The target was a response regulator from Comamonadaceae.

Target sequence: MHLQAYVIEDNPTIRENLVGTLEELTSVRVAGTSATEDEAIGWIEANPDGWDLVIVDLFLKQGSGIHLAERIARRRPSQKIVVFSNYINPSVRKRCAQIGVDAVFDKSTEIDALVDYCAHQCFRIAQAHREAA

Starting nanobody, numbered sequentially along the chain: QVQLQESGGGLVQAGGSLRLSCAASGIIISDAIAAWYRQTPGKQRERIAIIYTTGFTSYVDSVKGRFTISRDDAKNTMYLQMNSLIPEDTAVYYCNLVKFEDLQLLSFWGRGTQVTVSS

Modelled complex:
């Protein structure tokens, strides 16, 4: 039972480390990654039910993570959008909450919290599948 | 320097119990993600239990309900309580701590302790 995640991050070192961390420490499966807003939108539109979790960096060299989060905010209740980014402050958190982002994690201080969140989501998805059967 | 030392392994009869300990120095266990792995000869090492920094725990199906991971922050020690042991639990058990530093995953391992379950 694997939670399907999609990661938008344009730094290849950070992207590789994040994917490796999630797949090693949780039962997340990363179904895809992208470095740009347009690439992410293309994948999400082609796979509307193929993801349980999207992890978004707000500050992309090409495109905008906040705009991406706005464009995909309307989703199934089981689908979660989380932000994993530098430059997280109270104003950024408020803006993410207004958009409907499910959680916000600061890259410099909160990677443990992101990993814990993902582990909880894996449990939630697995529990929901057992109860639906 | 980070050092992890397992203890508590040994020979036990099927149906018995055993408690493994992993004492840490040079790292604070409560600041790390902690896990127990086991390995039998010729097989890949398997993570069987994990405790996250928040205290959330997860187990593989084969040990769920029989094994309990925990930690004692005052002693800087992680434990694996193993109940209702079966011969298939025979393995070398390793403690593992993972800490993040500058977005890099740092992983630390103990030397392992042998658990042998006789029928």
């Amino acid at each position: 039972m694997h939670l399907q995640a999609y990661v938008i991050e344009d730094n290849p070192t950070i992207r590789e480390n994040l994917v490796g961390t999630l797949e090693e420490l949780t039962s997340v499966r990363v179904a895809g990654t992208s470095a740009t807003e347009d690439e992410a939108i293309g994948w999400i539109e082609a796979n509307p039910d193929g993801w349980d979790l999207v992890i978004v960096d707000l500050f992309l060299k090409q495109g905008s993570g906040i705009h991406l989060a706005e464009r995909i905010a309307r989703r199934r209740p089981s689908q979660k959008i989380v932000v994993f980014s530098n430059y997280i402050n109270p104003s950024v958190r408020k803006r993410c909450a207004q958009i409907g982002v499910d959680a916000v994690f600061d890259k410099s201080t909160e990677i443990d919290a992101l990993v814990d969140y993902c582990a909880h989501q894996c449990f939630r998805i697995a529990q929901a599948h057992r109860e639906a059967a | 320097q980070v050092q992890l030392q397992e203890s508590g392994g040994g020979l036990v009869q099927a149906g018995g119990s055993l408690r493994l300990s992993c004492a840490a120095s040079g790292i604070i266990i409560s600041d790390a993600i902690a896990a127990w792995y086991r390995q039998t000869p010729g097989k890949q090492r398997e993570r069987i239990a994990i405790i996250y920094t928040t205290g959330f725990t997860s187990y593989v199906d084969s040990v769920k309900g029989r094994f309990t991971i925990s930690r004692d922050d005052a002693k800087n020690t992680m434990y694996l309580q193993m109940n209702s042991l079966i011969p298939e639990d025979t393995a070398v058990y390793y403690c593992n701590l993972v800490k993040f530093e500058d977005l890099q995953l740092l992983s630390f391992w103990g030397r392992g302790t042998q658990v042998t379950v006789s029928s």

All structures and effects described here were computed, and none was measured by experiment.

## Step 1: Position 52

Changing the binder's Tyr52 to Asn, in CDR2, scored below the starting design. Tyrosine had hydrogen-bonded to the backbone of target Leu25 while lying against Val115 and Ala119. The variant could not be placed reliably, but asparagine was probably too short and polar for both roles. The starting design remained the current lead.

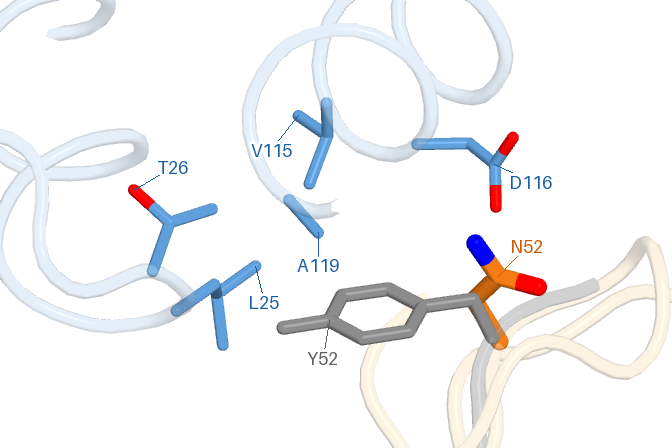
Tyr52 to Asn, overlaid on the earlier pose near target Leu25, Val115 and Ala119, with the old side chain gray, the new one orange and target residues blue. Only one of the repeated predictions is pictured each time, with dashes for its possible hydrogen bonds; the text counts only contacts that most of the models share.

## Step 2: Position 104

Gln104 to Pro, in CDR3, made little difference to the score and was not kept. The glutamine had only grazed target Asn17, so there may have been little to lose, although the variant's binding geometry was uncertain.

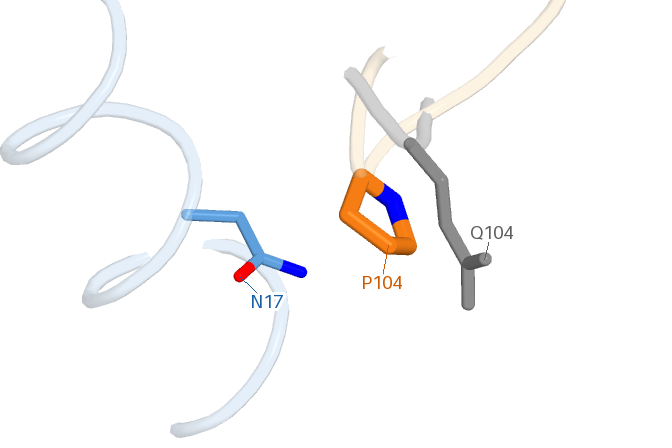
Gln104 to Pro beside target Asn17.

## Step 3: Position 100

Phe100 to Met was predicted to impair binding and was discarded. This CDR3 ring had rested on target Thr21, Ile111, Asp112 and Val115. No dependable pose emerged for methionine, whose slender, flexible chain perhaps filled the site less firmly.

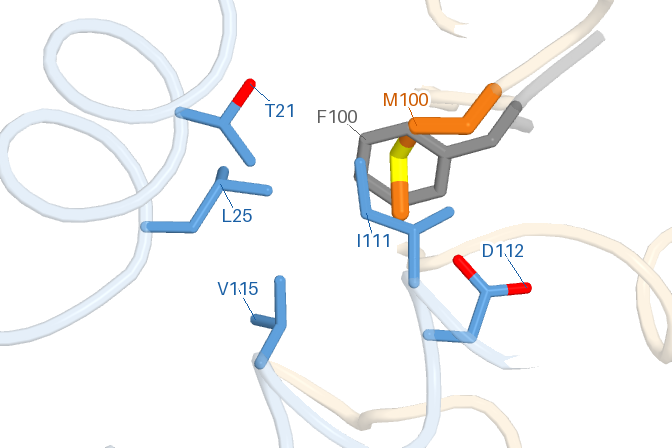
Phe100 to Met among target Thr21, Ile111, Asp112 and Val115.

## Step 4: Position 103

With Leu103 to Tyr, the design scored level with the current lead and did not replace it. The CDR3 leucine had touched target Ile14, Lys107 and Ile111. The variant's placement was unresolved, leaving it unclear how the larger ring was accommodated.

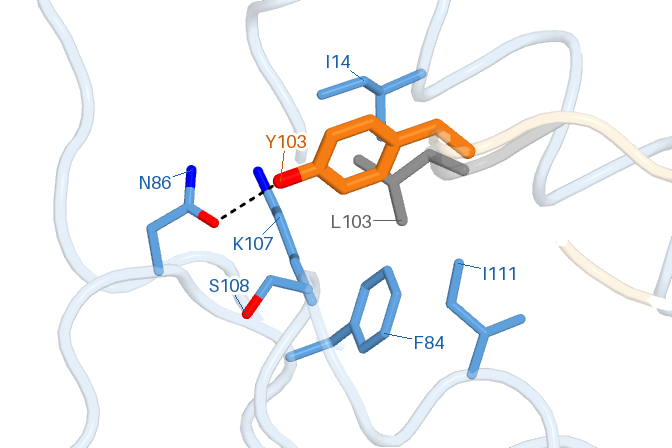
Leu103 to Tyr near target Ile14, Lys107 and Ile111.

## Step 5: Positions 58 and 102

Ser58 to Leu and Asp102 to Gly together scored far above the starting design, and this variant became the current lead. Neither original residue had made a consistent contact. Leu58, in CDR2, now packed against target Phe123, while Gly102, in CDR3, brushed Ile111. The binder's Phe100 also reached target Leu25.

Leucine plausibly buried more of the aromatic surface, and glycine may have relaxed the loop or removed an unhelpful charge near an acidic part of the target. Neither substitution was tested alone, so the gain belonged to the pair.

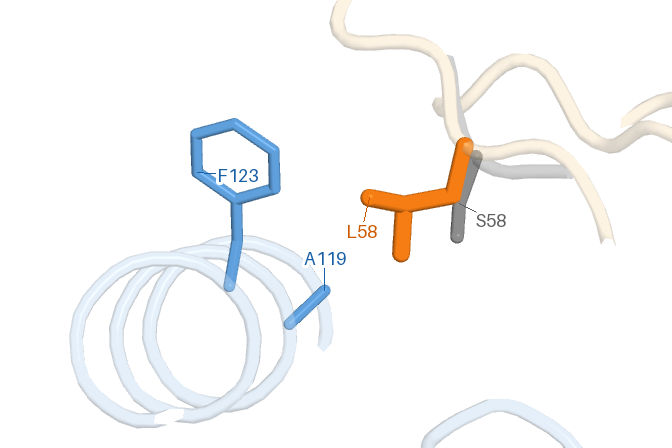
Ser58 to Leu beside target Ala119 and Phe123.

## Step 6: Position 56

The modelled interface deteriorated sharply with Phe56 to Tyr, which was rejected. The CDR2 phenylalanine had nestled against target Ala119, His120 and Phe123. Tyrosine adds only a hydroxyl, which may have been crowded or buried without a partner, but there was no trustworthy pose to confirm this.

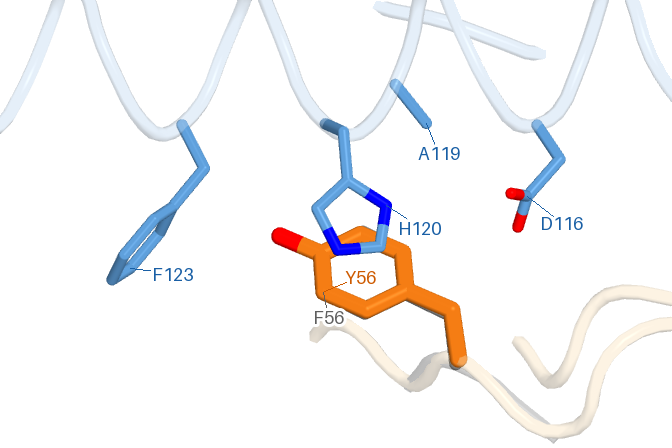
Phe56 to Tyr near target Ala119, His120 and Phe123.

## Step 7: Position 105

Leu105 to Trp scored far below the current lead and was dropped. In CDR3, leucine had covered target Thr21 and Leu25. The variant lacked a well-defined pose, and the bulky, rigid indole was probably hard to fit against this helix.

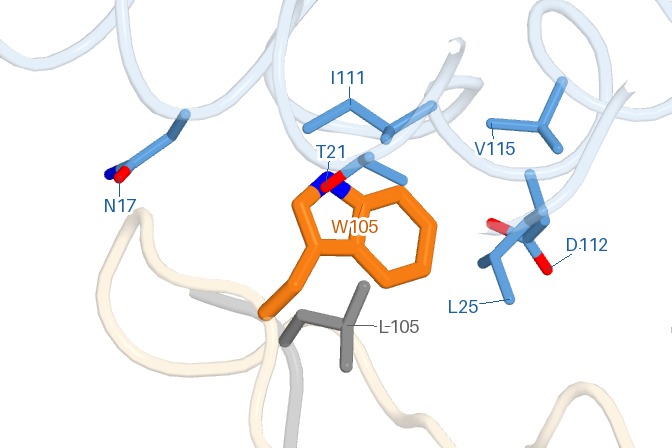
Leu105 to Trp near target Thr21 and Leu25.

## Step 8: Position 54

Thr54 to Ser was predicted to improve binding and was carried forward. The CDR2 threonine had both hydrogen-bonded to target Asp116 and pressed against it. Serine kept the bond without the packing, suggesting that the hydroxyl was the useful part and the methyl group an awkward neighbor for the carboxylate.

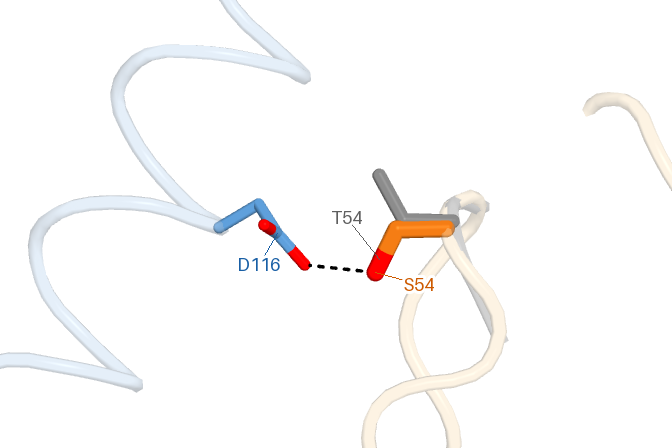
Thr54 to Ser beside target Asp116.

## Step 9: Position 103 again

Leu103 to Tyr, now made in the current lead, scored below it and was set aside. Leucine here occupied a hydrophobic patch formed by target Ile14, Phe84 and Ile111. Tyrosine retained Ile14 but exchanged Phe84 and Ile111 for Lys107, apparently fitting the patch less well. The contrast with step 4 showed that a substitution's effect could depend on the rest of the binder.

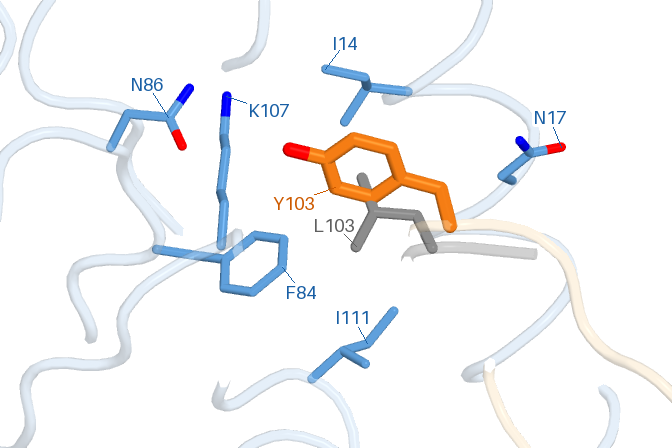
Leu103 to Tyr among target Ile14, Phe84, Lys107 and Ile111.

## Step 10: Position 105 again

The modelled interface improved with Leu105 to Met, giving a new current lead. Leucine had contacted target Thr21 and Leu25, whereas methionine lay against Glu24 and Leu25. Its unbranched chain could presumably follow the helix surface in a way that neither leucine nor tryptophan could.

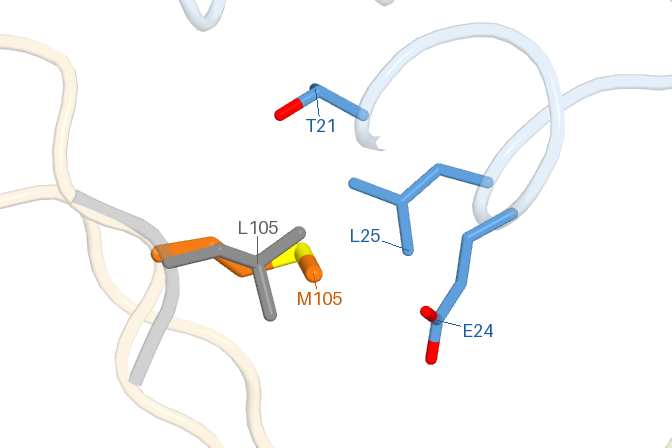
Leu105 to Met near target Thr21, Glu24 and Leu25.

## Step 11: Positions 102 and 103

Combining Gly102 to Leu with Leu103 to Val left the score essentially unchanged, and neither was retained. Leu102 met target Ser108, where glycine had only skimmed Ile111, and Val103 preserved leucine's contacts with Ile14, Phe84 and Ile111. Elsewhere, the binder's Ile33 in CDR1 gained contact with target Val115, but Phe100 lost Leu25. These gains and losses may have offset one another.

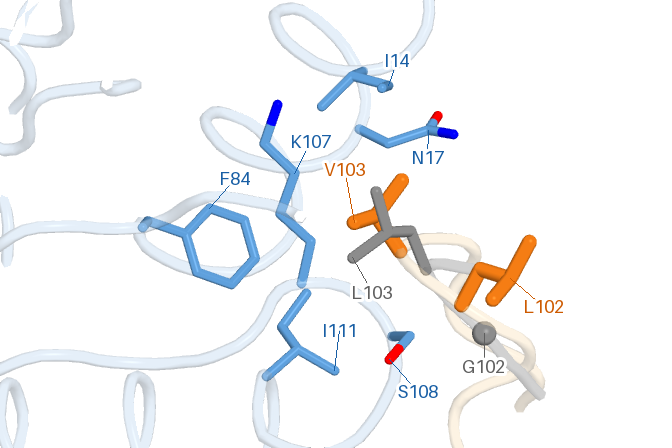
Gly102 to Leu and Leu103 to Val near target Ile14, Phe84, Ser108 and Ile111.

## Step 12: Position 100 again

Phe100 to Leu was about as likely to bind as the current lead, by the model, so phenylalanine stayed. Leucine kept target Leu25 and Asp112 but lost Thr21 and Ile111. Meanwhile, the binder's Leu103 gained packing against target Asn17 and Leu18, and its backbone hydrogen-bonded to Thr21. The loop seemed to compensate for the smaller side chain, so an aromatic ring was not essential in this background.

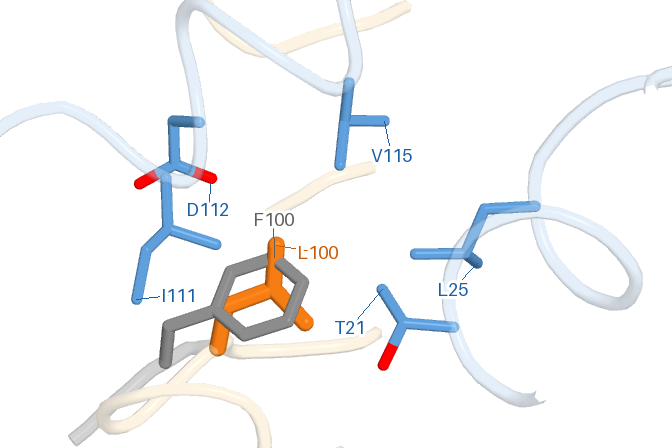
Phe100 to Leu among target Thr21, Leu25, Ile111 and Asp112.

## Step 13: Position 52 again

Tyr52 to Ile made the design much less likely to bind, by the model, and was rejected. No reliable complex was obtained. Isoleucine offered a nonpolar surface for target Val115 and Ala119, but its side chain could not hydrogen-bond to the Leu25 backbone. Together with the asparagine result, this suggested that the site needed tyrosine's combination of ring and hydroxyl.

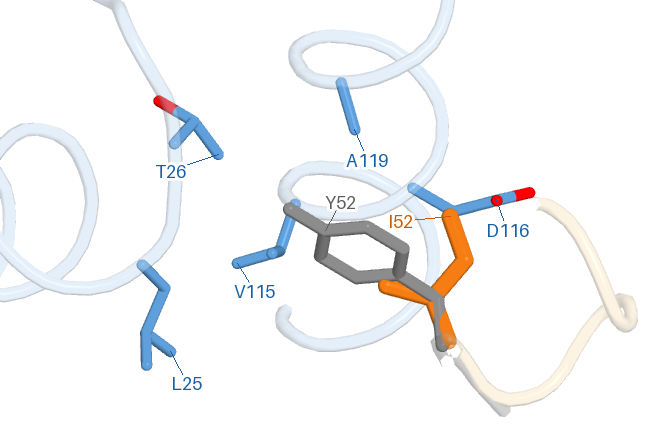
Tyr52 to Ile near target Leu25, Val115 and Ala119.

## Step 14: Positions 53 and 105

Thr53 to Lys with Met105 to Arg scored on a par with the current lead, which was kept. In CDR2, threonine had scarcely reached target Asp112, while lysine packed against it and formed a salt bridge. Arg105 gave up methionine's contact with target Leu25 but formed a salt bridge with Glu24, hydrogen-bonded to Thr21 and the Asn17 backbone, and lay along Thr21 and Glu24. The cost of stripping water from charged groups, along with the lost hydrophobic contact, may have cancelled the benefit.

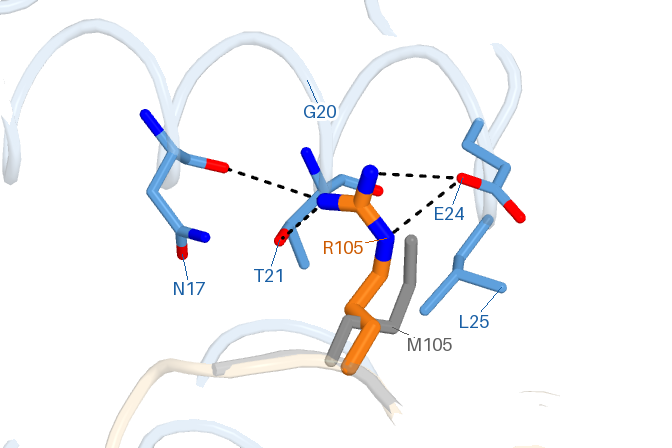
Met105 to Arg near target Asn17, Thr21, Glu24 and Leu25.

## Step 15: Position 53 again

Thr53 to Asp was predicted to impair binding severely and was discarded. Whereas threonine had sat at the edge of target Asp112, aspartate hydrogen-bonded to His120 and touched Phe123, and the binder's Leu58 lost its contact with Phe123. Repulsion from target Asp112 and Asp116 may have pushed the binder into this different arrangement.

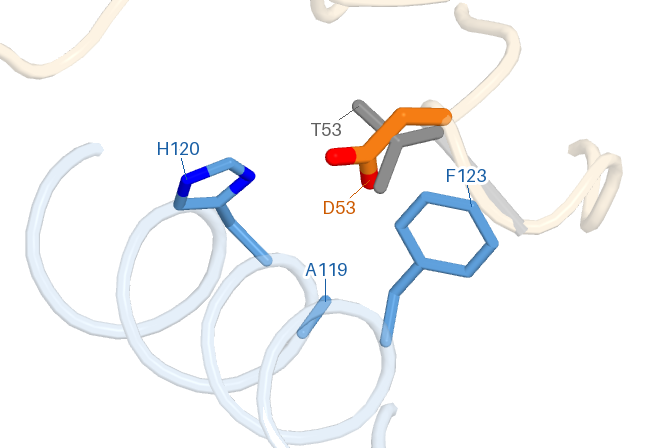
Thr53 to Asp near target His120 and Phe123, with the old binder overlaid on the new pose.

## Step 16: Position 54 again

Ser54 to Asn scored below the current lead and was not adopted. Asparagine packed against target Asp116 and hydrogen-bonded to it through the binder's backbone, while Ile33 of the binder gained contact with target Val115. As with threonine, a side chain larger than serine seemed to suit this spot less well.

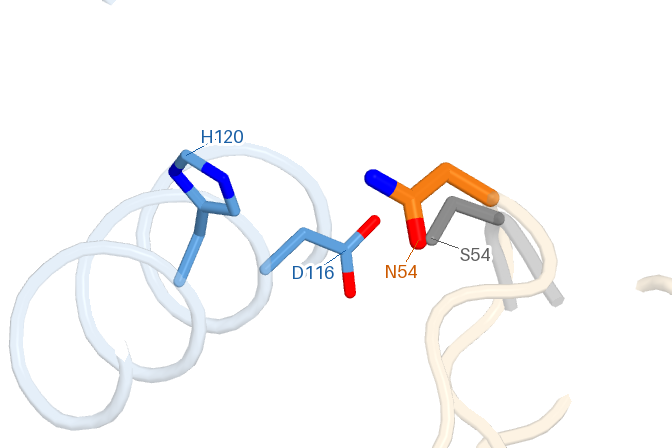
Ser54 to Asn near target Asp116 and His120.

## The resulting design

The best design came from step 10 and combined Thr54 to Ser, Ser58 to Leu, Asp102 to Gly and Leu105 to Met. It scored far above the starting nanobody, and its interface was predicted with confidence.

Final sequence: QVQLQESGGGLVQAGGSLRLSCAASGIIISDAIAAWYRQTPGKQRERIAIIYTSGFTLYVDSVKGRFTISRDDAKNTMYLQMNSLIPEDTAVYYCNLVKFEGLQMLSFWGRGTQVTVSS

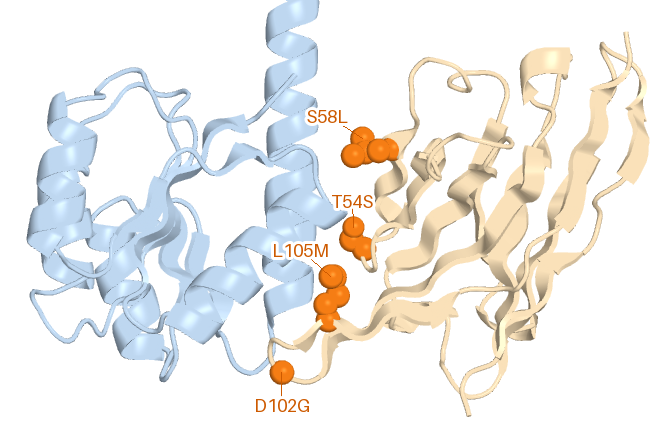
The final complex, with the target pale blue, the binder pale orange and side chains that differ from the start shown as orange spheres.

The predictions favored a largely hydrophobic interface with well-placed hydrogen bonds. In CDR2, they called for Tyr52 to span target Leu25, Val115 and Ala119, a small hydroxyl side chain at 54 for Asp116, and Phe56 against Ala119, His120 and Phe123. Leu58 extended the coverage of target Phe123, although its benefit was seen only together with Gly102.

In CDR3, they favored phenylalanine or leucine at 100 over target Leu25 and Asp112, a compact aliphatic residue at 103 for Ile14, Phe84 and Ile111, and flexible methionine at 105 along Glu24 and Leu25. The binder's Val98 and framework Arg47 also contacted target Leu25, with Arg47 bonding to the Glu24 backbone, while framework Lys64 lay near the like-charged target Arg130. None of these binder positions was varied.

Added salt bridges brought no net predicted gain in the variant that tested them. The predictions argued against replacing Tyr52, and against aspartate at 53, residues larger than serine at 54, tyrosine at 56 or 103, methionine at 100 and tryptophan at 105.